# Nanobody substitutions against an Acidipropionibacterium immunity protein

The site on immunity protein 51, from an Acidipropionibacterium polymorphic toxin system, posed a mixed chemical problem. A tyrosine and a proline offered nonpolar surface, but they lay among glutamines and acidic side chains, which are costly to strip of water unless given new partners. The binder was a 119-residue nanobody. Nothing was measured in a laboratory: both the structures and the effect of each mutant were computed predictions.

Target sequence: MTEPITVIDFDGGSSVNFDAGTHPADTAVRAAGHEPNGYFWEGLVQYAFPGAEALEMDSEADMFSATGDRAVLEKLAPWLDALLADPDRVSALISQADSDGVEFDD

Starting nanobody: QGQLVESGGGLVQPGGSLRLSCADAGSTFSNSVLAWYRQAPGKERELVARIFSSGSAYYADFVKGRFTISRDNAKSTLYLQMNSLKPEDTAMYYCARIVIRRREMYVYWGQGTRVTVSA

Predicted complex (target, then binder):
């Protein structure tokens, strides 16, 4: 069981973060031949989250991290909560991303 | 070639409609994430709608059901049907192809087509 993803405020901005490698959807990522690390999740967010072009990605192998406008991050957080809990949706999105020529950096 | 060319812009009264088209002069239209963006004078460029190769589409909140994005792979053409136009829709509209590689998002822009909504 993972804690809900929330927007974190800091001096100079806002961020959304989560630890990689601890989520139900990881099984779908590995089954598709990828590693469910922070870099993989950056690529999937860039592909599937509509507001992604307004975010700055700052992930590490063990942590996803995005900074940006608080209003966009408020939409991202629950979107990630739902995604990380849903292996079938992640599997479908990876398949769709391959069809759209996405190159993951995992 | 891969160059994106927009057309269909113009001057229209509030409440009117326009259909924007975007042709790929090359042959690379299929299997790409495509989008329409717009930029009003003095504002940043913003996403209007995005369409995936699956046919799924996302619309920005300000669209509120007034615009429809679609693609015709046989003609290598992206469309934006714009209905119930408002003065605040006045902007340069850009066709875009979105490429994601190695955690980078690259956006390849067309030249743009101007839409002016005024009485």
């Amino acid at each position: 069981m993972t804690e809900p993803i929330t927007v974190i405020d800091f001096d100079g901005g806002s961020s959304v973060n989560f630890d990689a490698g601890t989520h139900p959807a990881d099984t779908a990522v590995r089954a598709a031949g990828h590693e469910p690390n922070g870099y993989f999740w950056e690529g999937l967010v860039q592909y599937a989250f509509p507001g992604a072009e307004a975010l700055e990605m700052d992930s590490e192998a063990d942590m996803f991290s995005a900074t940006g406008d608080r209003a966009v991050l408020e939409k991202l957080a629950p979107w990630l909560d739902a995604l990380l809990a849903d292996p079938d949706r992640v599997s479908a999105l990876i398949s769709q991303a391959d069809s759209d020529g996405v190159e993951f950096d995992d | 070639q891969g160059q994106l060319v927009e057309s269909g812009g113009g001057l229209v009264q509030p409440g009117g409609s326009l259909r924007l088209s975007c042709a790929d002069a090359g042959s690379t239209f299929s299997n790409s994430v495509l989008a329409w963006y717009r930029q009003a004078p003095g504002k940043e460029r913003e996403l209007v709608a995005r369409i995936f190769s699956s046919g799924s589409a996302y619309y920005a909140d300000f669209v509120k059901g007034r615009f429809t994005i679609s693609r015709d792979n046989a003609k290598s053409t992206l469309y934006l049907q714009m209905n119930s136009l408002k003065p605040e829709d006045t902007a340069m509209y850009y066709c875009a192809r979105i490429v994601i590689r190695r955690r980078e998002m690259y956006v390849y822009w067309g030249q743009g087509t101007r839409v002016t909504v005024s009485a």

Numbering ran sequentially along each chain, without an antibody scheme. In the starting model, binder V33 in CDR1, F52 in CDR2 and I100 in CDR3 gathered around target Y47, while binder Y58 rested on target P50. Binder Y37 and R50 engaged target E53, and binder S53 hydrogen-bonded to target D100. CDR3 paired its backbone with that of target E103 and placed arginines beside target E103 and D105.

Each mutant was built on, and compared with, the incumbent, meaning the best design so far.

## F52I/S54L/M105S

Carrying F52I/S54L/M105S, the binder was predicted to be severely impaired in binding relative to the starting design, which remained the incumbent. Binder F52 had lain against target Y47 and binder M105 against target Q46 and E53, while S54 only grazed target Q96. The mutant yielded no reliable pose. Losing both an aromatic ring and a long side chain plausibly removed too much packing.

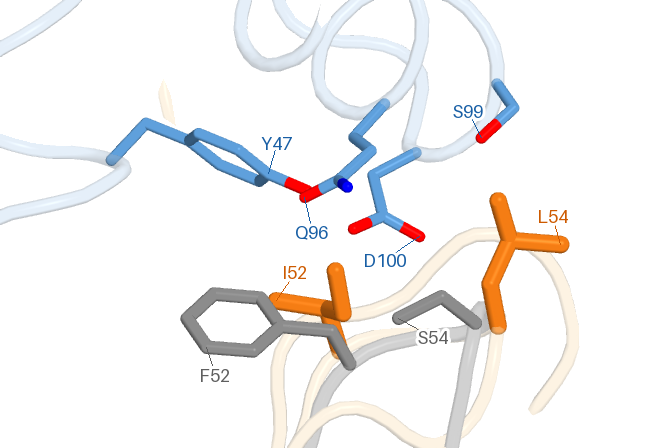
F52I and S54L near target Y47, Q96, S99 and D100, with old side chains gray, new ones orange and target residues blue. Only one of the repeated predictions is pictured each time, with dashes for its possible hydrogen bonds; the text counts only contacts that most of the models share.

## N31R/R103Y/M105R

Introducing N31R/R103Y/M105R sharply lowered predicted binding, and the mutant was dropped. Binder N31 had been peripheral, but R103 had formed a salt bridge with target D105 and touched target Y39 and E42. Tyrosine cannot supply that charge, and arginine at binder position 105 put a charge where methionine had packed. Either might have hurt, but the complex was too uncertain to inspect.

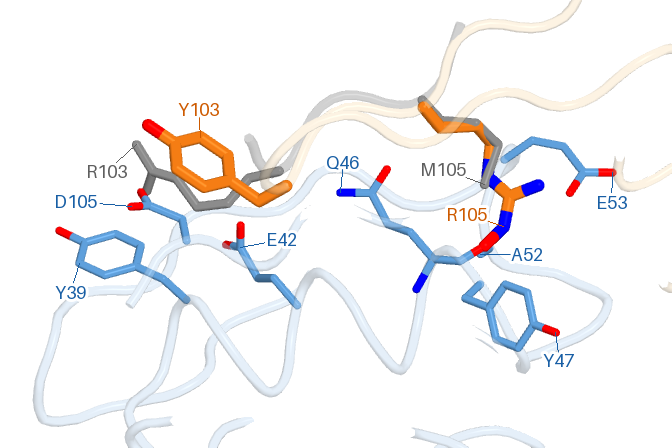
R103Y and M105R with target Y39, E42, Q46, E53 and D105.

## N31D/F52Y/Y58K

In the modelled complex, N31D/F52Y/Y58K was an affinity-reducing change and was not kept. No dependable placement emerged. Lysine removed the binder ring that had covered target P50, tyrosine added a hydroxyl beside target Y47, and aspartate brought negative charge near target D100. All were possible liabilities.

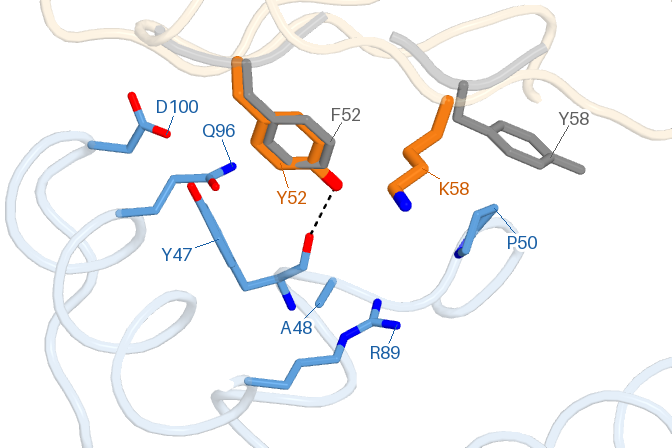
F52Y and Y58K with target Y47, P50, Q96 and D100.

## I100V/R101K/V107I

With I100V/R101K/V107I in CDR3, the binder showed improved predicted binding and became the incumbent. Binder V100 kept the packing on target Q46, Y47 and V102 and the backbone bond to target E103, and also reached target G43. Binder K101 lay against target E103 as arginine had. Binder I107 met target E53, where valine had made no steady contact, and S54 settled against target Q96. A smaller residue at 100 and a longer one at 107 may have seated the loop better, although neither was tested alone.

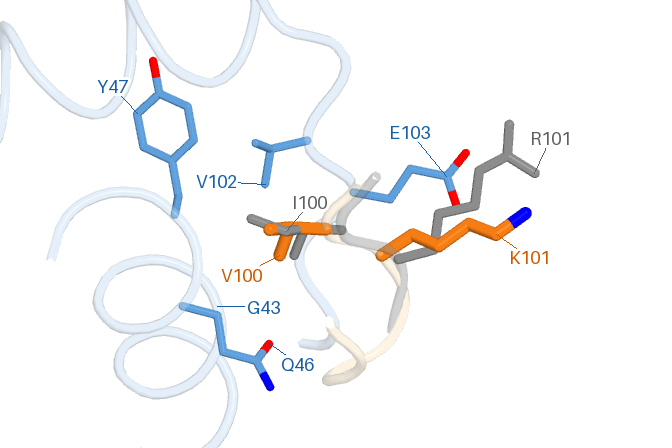
I100V and R101K with target G43, Q46, Y47, V102 and E103.

## L34M/S54L/S56N

Introducing L34M/S54L/S56N left predicted binding about the same, so the incumbent stood. In CDR2, L54 touched target S99 as well as Q96, and N56 hydrogen-bonded to target Q96. Binder N31 also gained a bond to the target S99 backbone. Binder position 34 made no steady contact in either form. The added contacts did not explain the lack of gain.

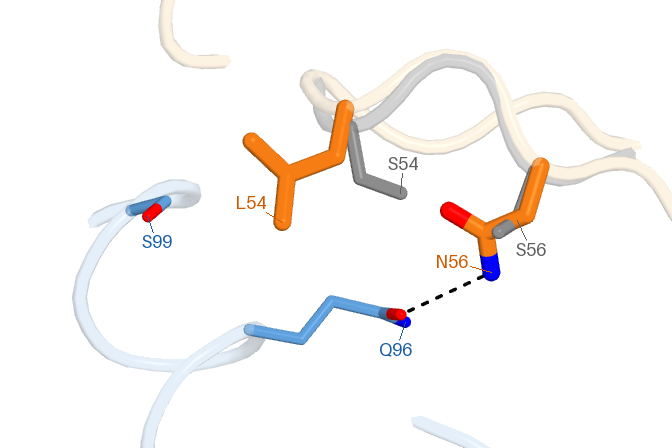
S54L and S56N with target Q96 and S99.

## V100I/K101R/E104P

For the bound nanobody, V100I/K101R/E104P reduced computed affinity and was set aside. The restored I100 and R101 kept their main contacts, but target G43 was no longer reached. Binder S54 left target Q96, M105 left target A52, and the R103 backbone lost its bond to target Q46. Binder E104 had scarcely met the target, so any harm from proline probably came through loop shape, an effect inseparable here from the reversions.

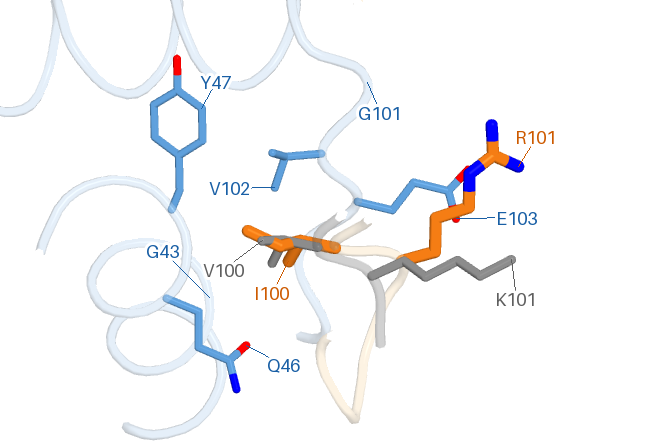
V100I and K101R with target G43, Q46, Y47, V102 and E103.

## S53K/R102S/M105L

Carrying S53K/R102S/M105L, the binder was expected to bind far more weakly than the incumbent, which stayed. Binder S53 had held target D100 through both backbone and side chain, a compact arrangement that lysine might not fit despite its complementary charge. Binder R102 had paired with the target E103 backbone, and M105 had stretched across target Q46, A52 and E53. Without a trustworthy pose, the damage could not be located.

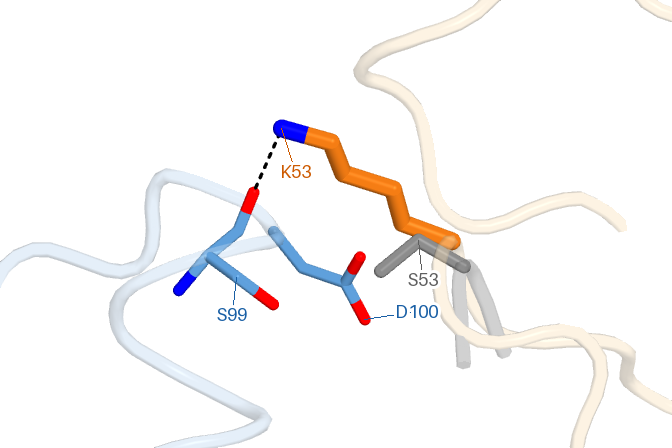
S53K with target S99 and D100.

## N31V/Y58F/R103Y

Introducing N31V/Y58F/R103Y greatly lowered modelled binding, and the mutant was discarded. Binder V31 stayed marginal and F58 still covered target P50. Binder Y103 packed against target Y39, F40 and F104, giving up arginine's contact with target D105 and the backbone bond to target Q46. Binder S54 also lost target Q96. The rearrangement made R103Y the likeliest cause, without isolating it.

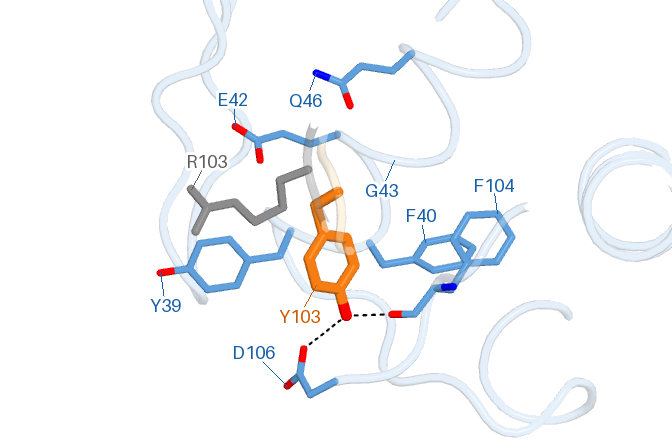
R103Y with target Y39, F40, Q46 and F104.

## N31Y/F52T/K101H

In complex with the target, N31Y/F52T/K101H was predicted to be strongly affinity-reducing and was not retained. The binder could not be placed with confidence. Threonine at 52 was probably too short to replace a ring spanning target Y47 and Q96. Added bulk at binder position 31, or a mostly neutral histidine beside target E103, could also have contributed.

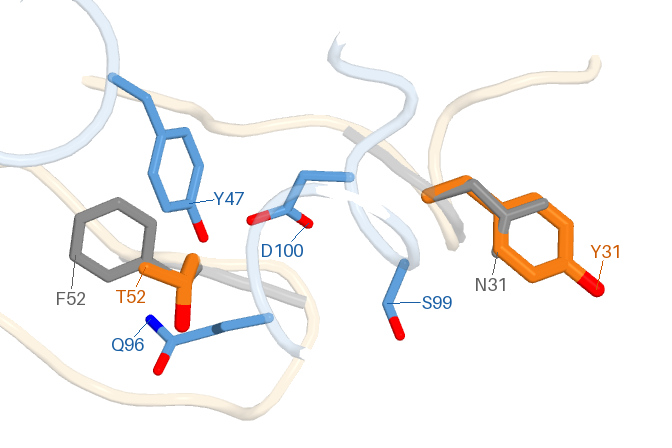
F52T and N31Y with target Y47, Q96, S99 and D100.

## S54Q/Y58V/M105S

With S54Q/Y58V/M105S, the binder fell far below the incumbent in predicted binding. No credible pose resulted. Besides altering the contact with target Q96, the substitutions shrank the side chains covering target P50 and target Q46, A52 and E53. M105S had again appeared in a large loss, consistent with a need for methionine's reach.

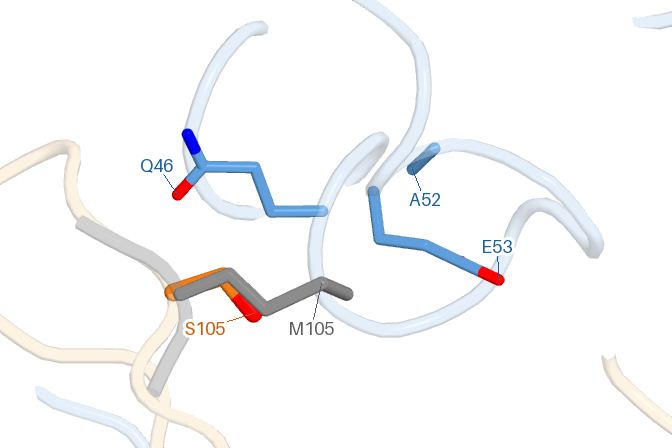
M105S with target Q46, A52 and E53.

## K101I/R103H/E104L

Introducing K101I/R103H/E104L lowered computed binding, leaving the incumbent in place. Binder I101 still lay on target E103, and L104 only brushed target Q46. Binder H103 kept the backbone bond to target Q46, hydrogen-bonded to target D105 and traded target Y39 for E42, while S54 lost target Q96. With so much contact preserved, reduced positive charge at 101 and 103, facing an acidic loop, was a reasonable explanation.

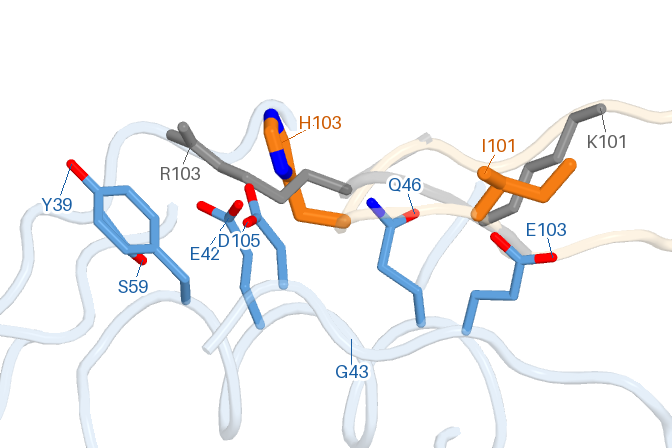
R103H and K101I with target Y39, E42, Q46, E103 and D105.

## N31R/S56K/Y58G

For the modelled complex, N31R/S56K/Y58G brought a large loss of affinity and was rejected. Binder N31 and S56 had been on the fringe, whereas Y58 had sat on target P50. Glycine removed that cover and may have loosened the backbone. The pose was unresolved, but extra positive charge evidently did not compensate, even against an acidic target.

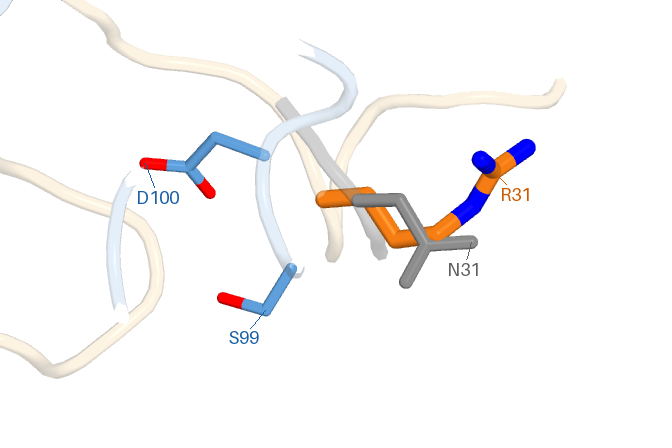
N31R with target S99 and D100.

## F52Y/V100L/R103L

Carrying F52Y/V100L/R103L, the binder was impaired in predicted binding, and the incumbent held. Binder Y52 gained a hydrogen bond to the target Y47 backbone but lost target Q96, and L100 no longer reached target G43. Binder L103 lay against target Y39, E42 and D105 without the backbone bond to target Q46, and M105 slipped off target A52. A leucine among carboxylates and a less snug CDR3 could have outweighed the new bond.

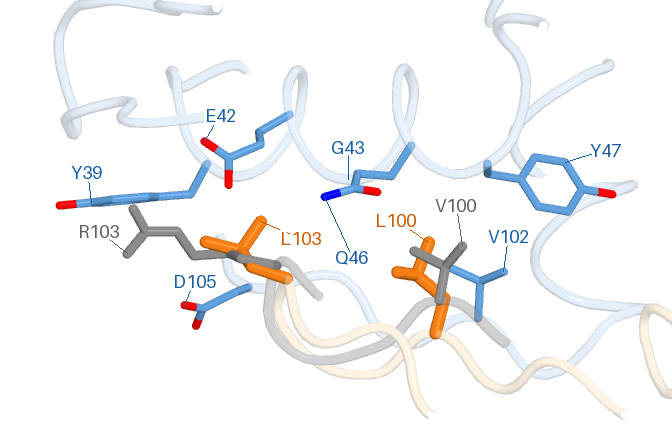
V100L and R103L with target Y39, E42, G43, Q46, Y47 and D105.

## R50F/S54Q/S56H

Introducing R50F/S54Q/S56H into CDR2 weakened expected binding, so it was not carried forward. Binder F50 and framework L47 gained packing on target P50, and Q54 hydrogen-bonded to target S99. However, binder H56 made no steady contact and F52 lost target Q96. Binder R50 had only skimmed the target in the incumbent, though it had paired with target E53 at the start. Its charge may have mattered, but the contacts gave no clear answer.

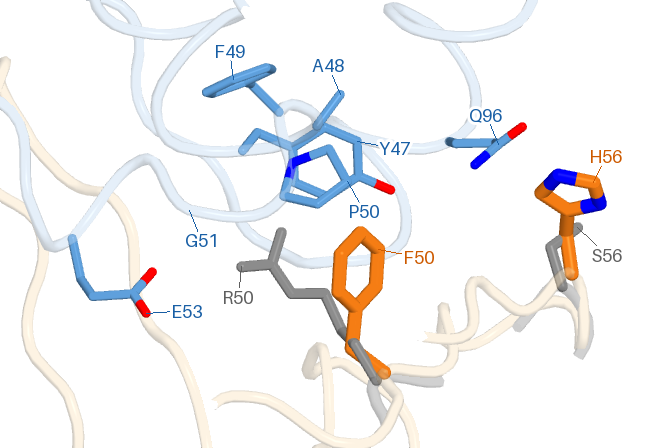
R50F and S56H with target Y47, P50, E53 and Q96.

## V33R/R50V/Y58M

For the bound nanobody, V33R/R50V/Y58M cut predicted affinity steeply and was dropped. No convincing complex was obtained. Binder V33 had fitted against target Y47 and D100, where arginine was probably too large. The same mutant removed the charge at binder position 50 and the ring over target P50, so crowding was only one candidate.

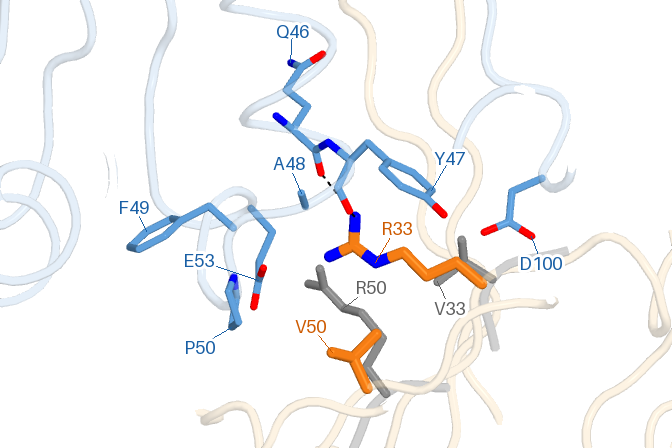
V33R and R50V with target Y47, P50, E53 and D100.

## S54L/S56N/E104G

With S54L/S56N/E104G, the binder improved in predicted binding and became the incumbent. Binder L54 covered target Q96 and S99, and N56 hydrogen-bonded to target Q96. Binder G104, like glutamate, hardly touched target Q46. Elsewhere, binder L47 gained target P50 and R102 packed against target E103, while R103 lost its contacts with target Y39, Q46 and D105.

The same CDR2 pair had been neutral alongside L34M, so either E104G helped or L34M had masked a benefit. Glycine may have relaxed the loop or relieved repulsion from the acidic target.

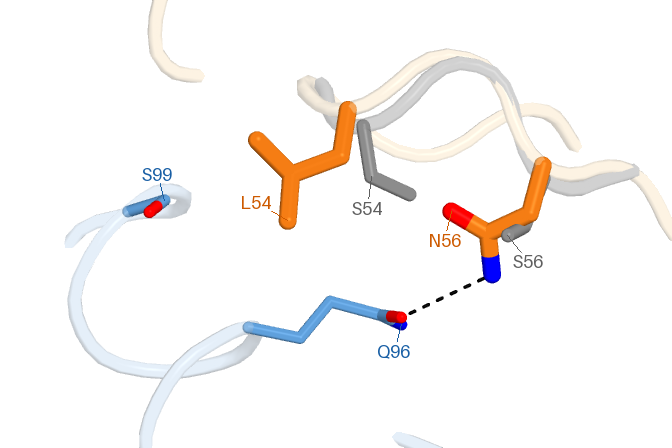
S54L and S56N with target Q96 and S99.

## N31S/Y58V/V100W

Introducing N31S/Y58V/V100W drastically lowered computed binding, and the incumbent remained. Binder S31 lost the bond to the target S99 backbone, and V58 scarcely reached target P50. Binder W100 kept valine's contacts and added a bond to the target Q46 backbone. Binder F52 gained target D100 and D61 paired with target K75, but binder V33 left target Y47, and F52 and L54 left target Q96. The bulky indole, the missing ring or both may have shifted the nanobody.

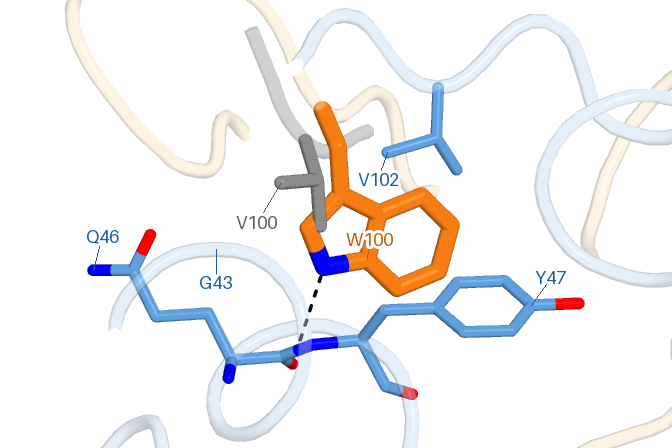
V100W with target G43, Q46, Y47 and V102.

## L54S/K101L/G104D

In the predicted complex, L54S/K101L/G104D was strongly affinity-reducing and was not kept. Binder S54 hydrogen-bonded to target Q96 but no longer covered target S99. Binder L101 lost the salt bridge to target E103, and R102 lost its packing there. Binder D104 only grazed target Q46, and R103 recovered its earlier contacts without rescuing the mutant. Making CDR3 more negative beside an acidic loop was a plausible cause.

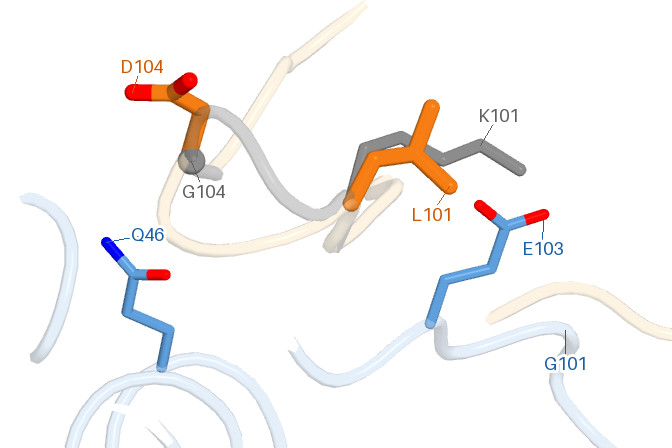
K101L and G104D with target Q46, G101 and E103.

## The final design: S54L/S56N/I100V/R101K/E104G/V107I

The best design combined I100V/R101K/V107I with S54L/S56N/E104G. Its predicted binding was far better than that of the starting nanobody, although confidence in the modelled interface was only moderate.

Final nanobody: QGQLVESGGGLVQPGGSLRLSCADAGSTFSNSVLAWYRQAPGKERELVARIFSLGNAYYADFVKGRFTISRDNAKSTLYLQMNSLKPEDTAMYYCARIVVKRRGMYIYWGQGTRVTVSA

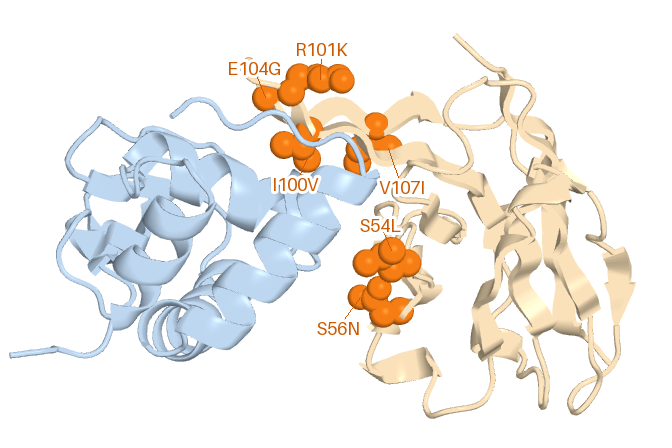
The whole final complex, with the target pale blue, the binder pale orange and side chains that differ from the start as orange spheres.

## What the predictions favored

Because substitutions always came in groups, these preferences remained inferences. At the center, the predictions favored close nonpolar packing around target Y47, supplied by binder V33, F52 and a compact V100. They also favored an aromatic ring at binder position 58 over target P50, and the flexible M105 across target Q46, A52 and E53, with I107 alongside. Every mutant that replaced F52, Y58 or M105 fared worse, even when the replacement was conservative.

Around that core, the target's acids had polar partners: binder Y37 and R50 for target E53, the small S53 for target D100, and the basic K101 and R102 for target E103 and D105. The backbone at binder positions 100 and 102 paired with that of target E103. At the rim, binder L54, N56 and N31 gave packing and hydrogen bonds to target Q96 and S99, in a design that also carried an uncharged glycine at 104.

The predictions argued against bulk at binder positions 33, 53 and 100, shortened side chains at 52, 58 and 105, and a more negative CDR3. Binder R103 made no steady contact in the final model, yet every mutant replacing it had lost ground, so arginine remained the safer choice. Added contacts or scattered positive charges did not improve predicted binding when the packing around target Y47 and P50 was given up.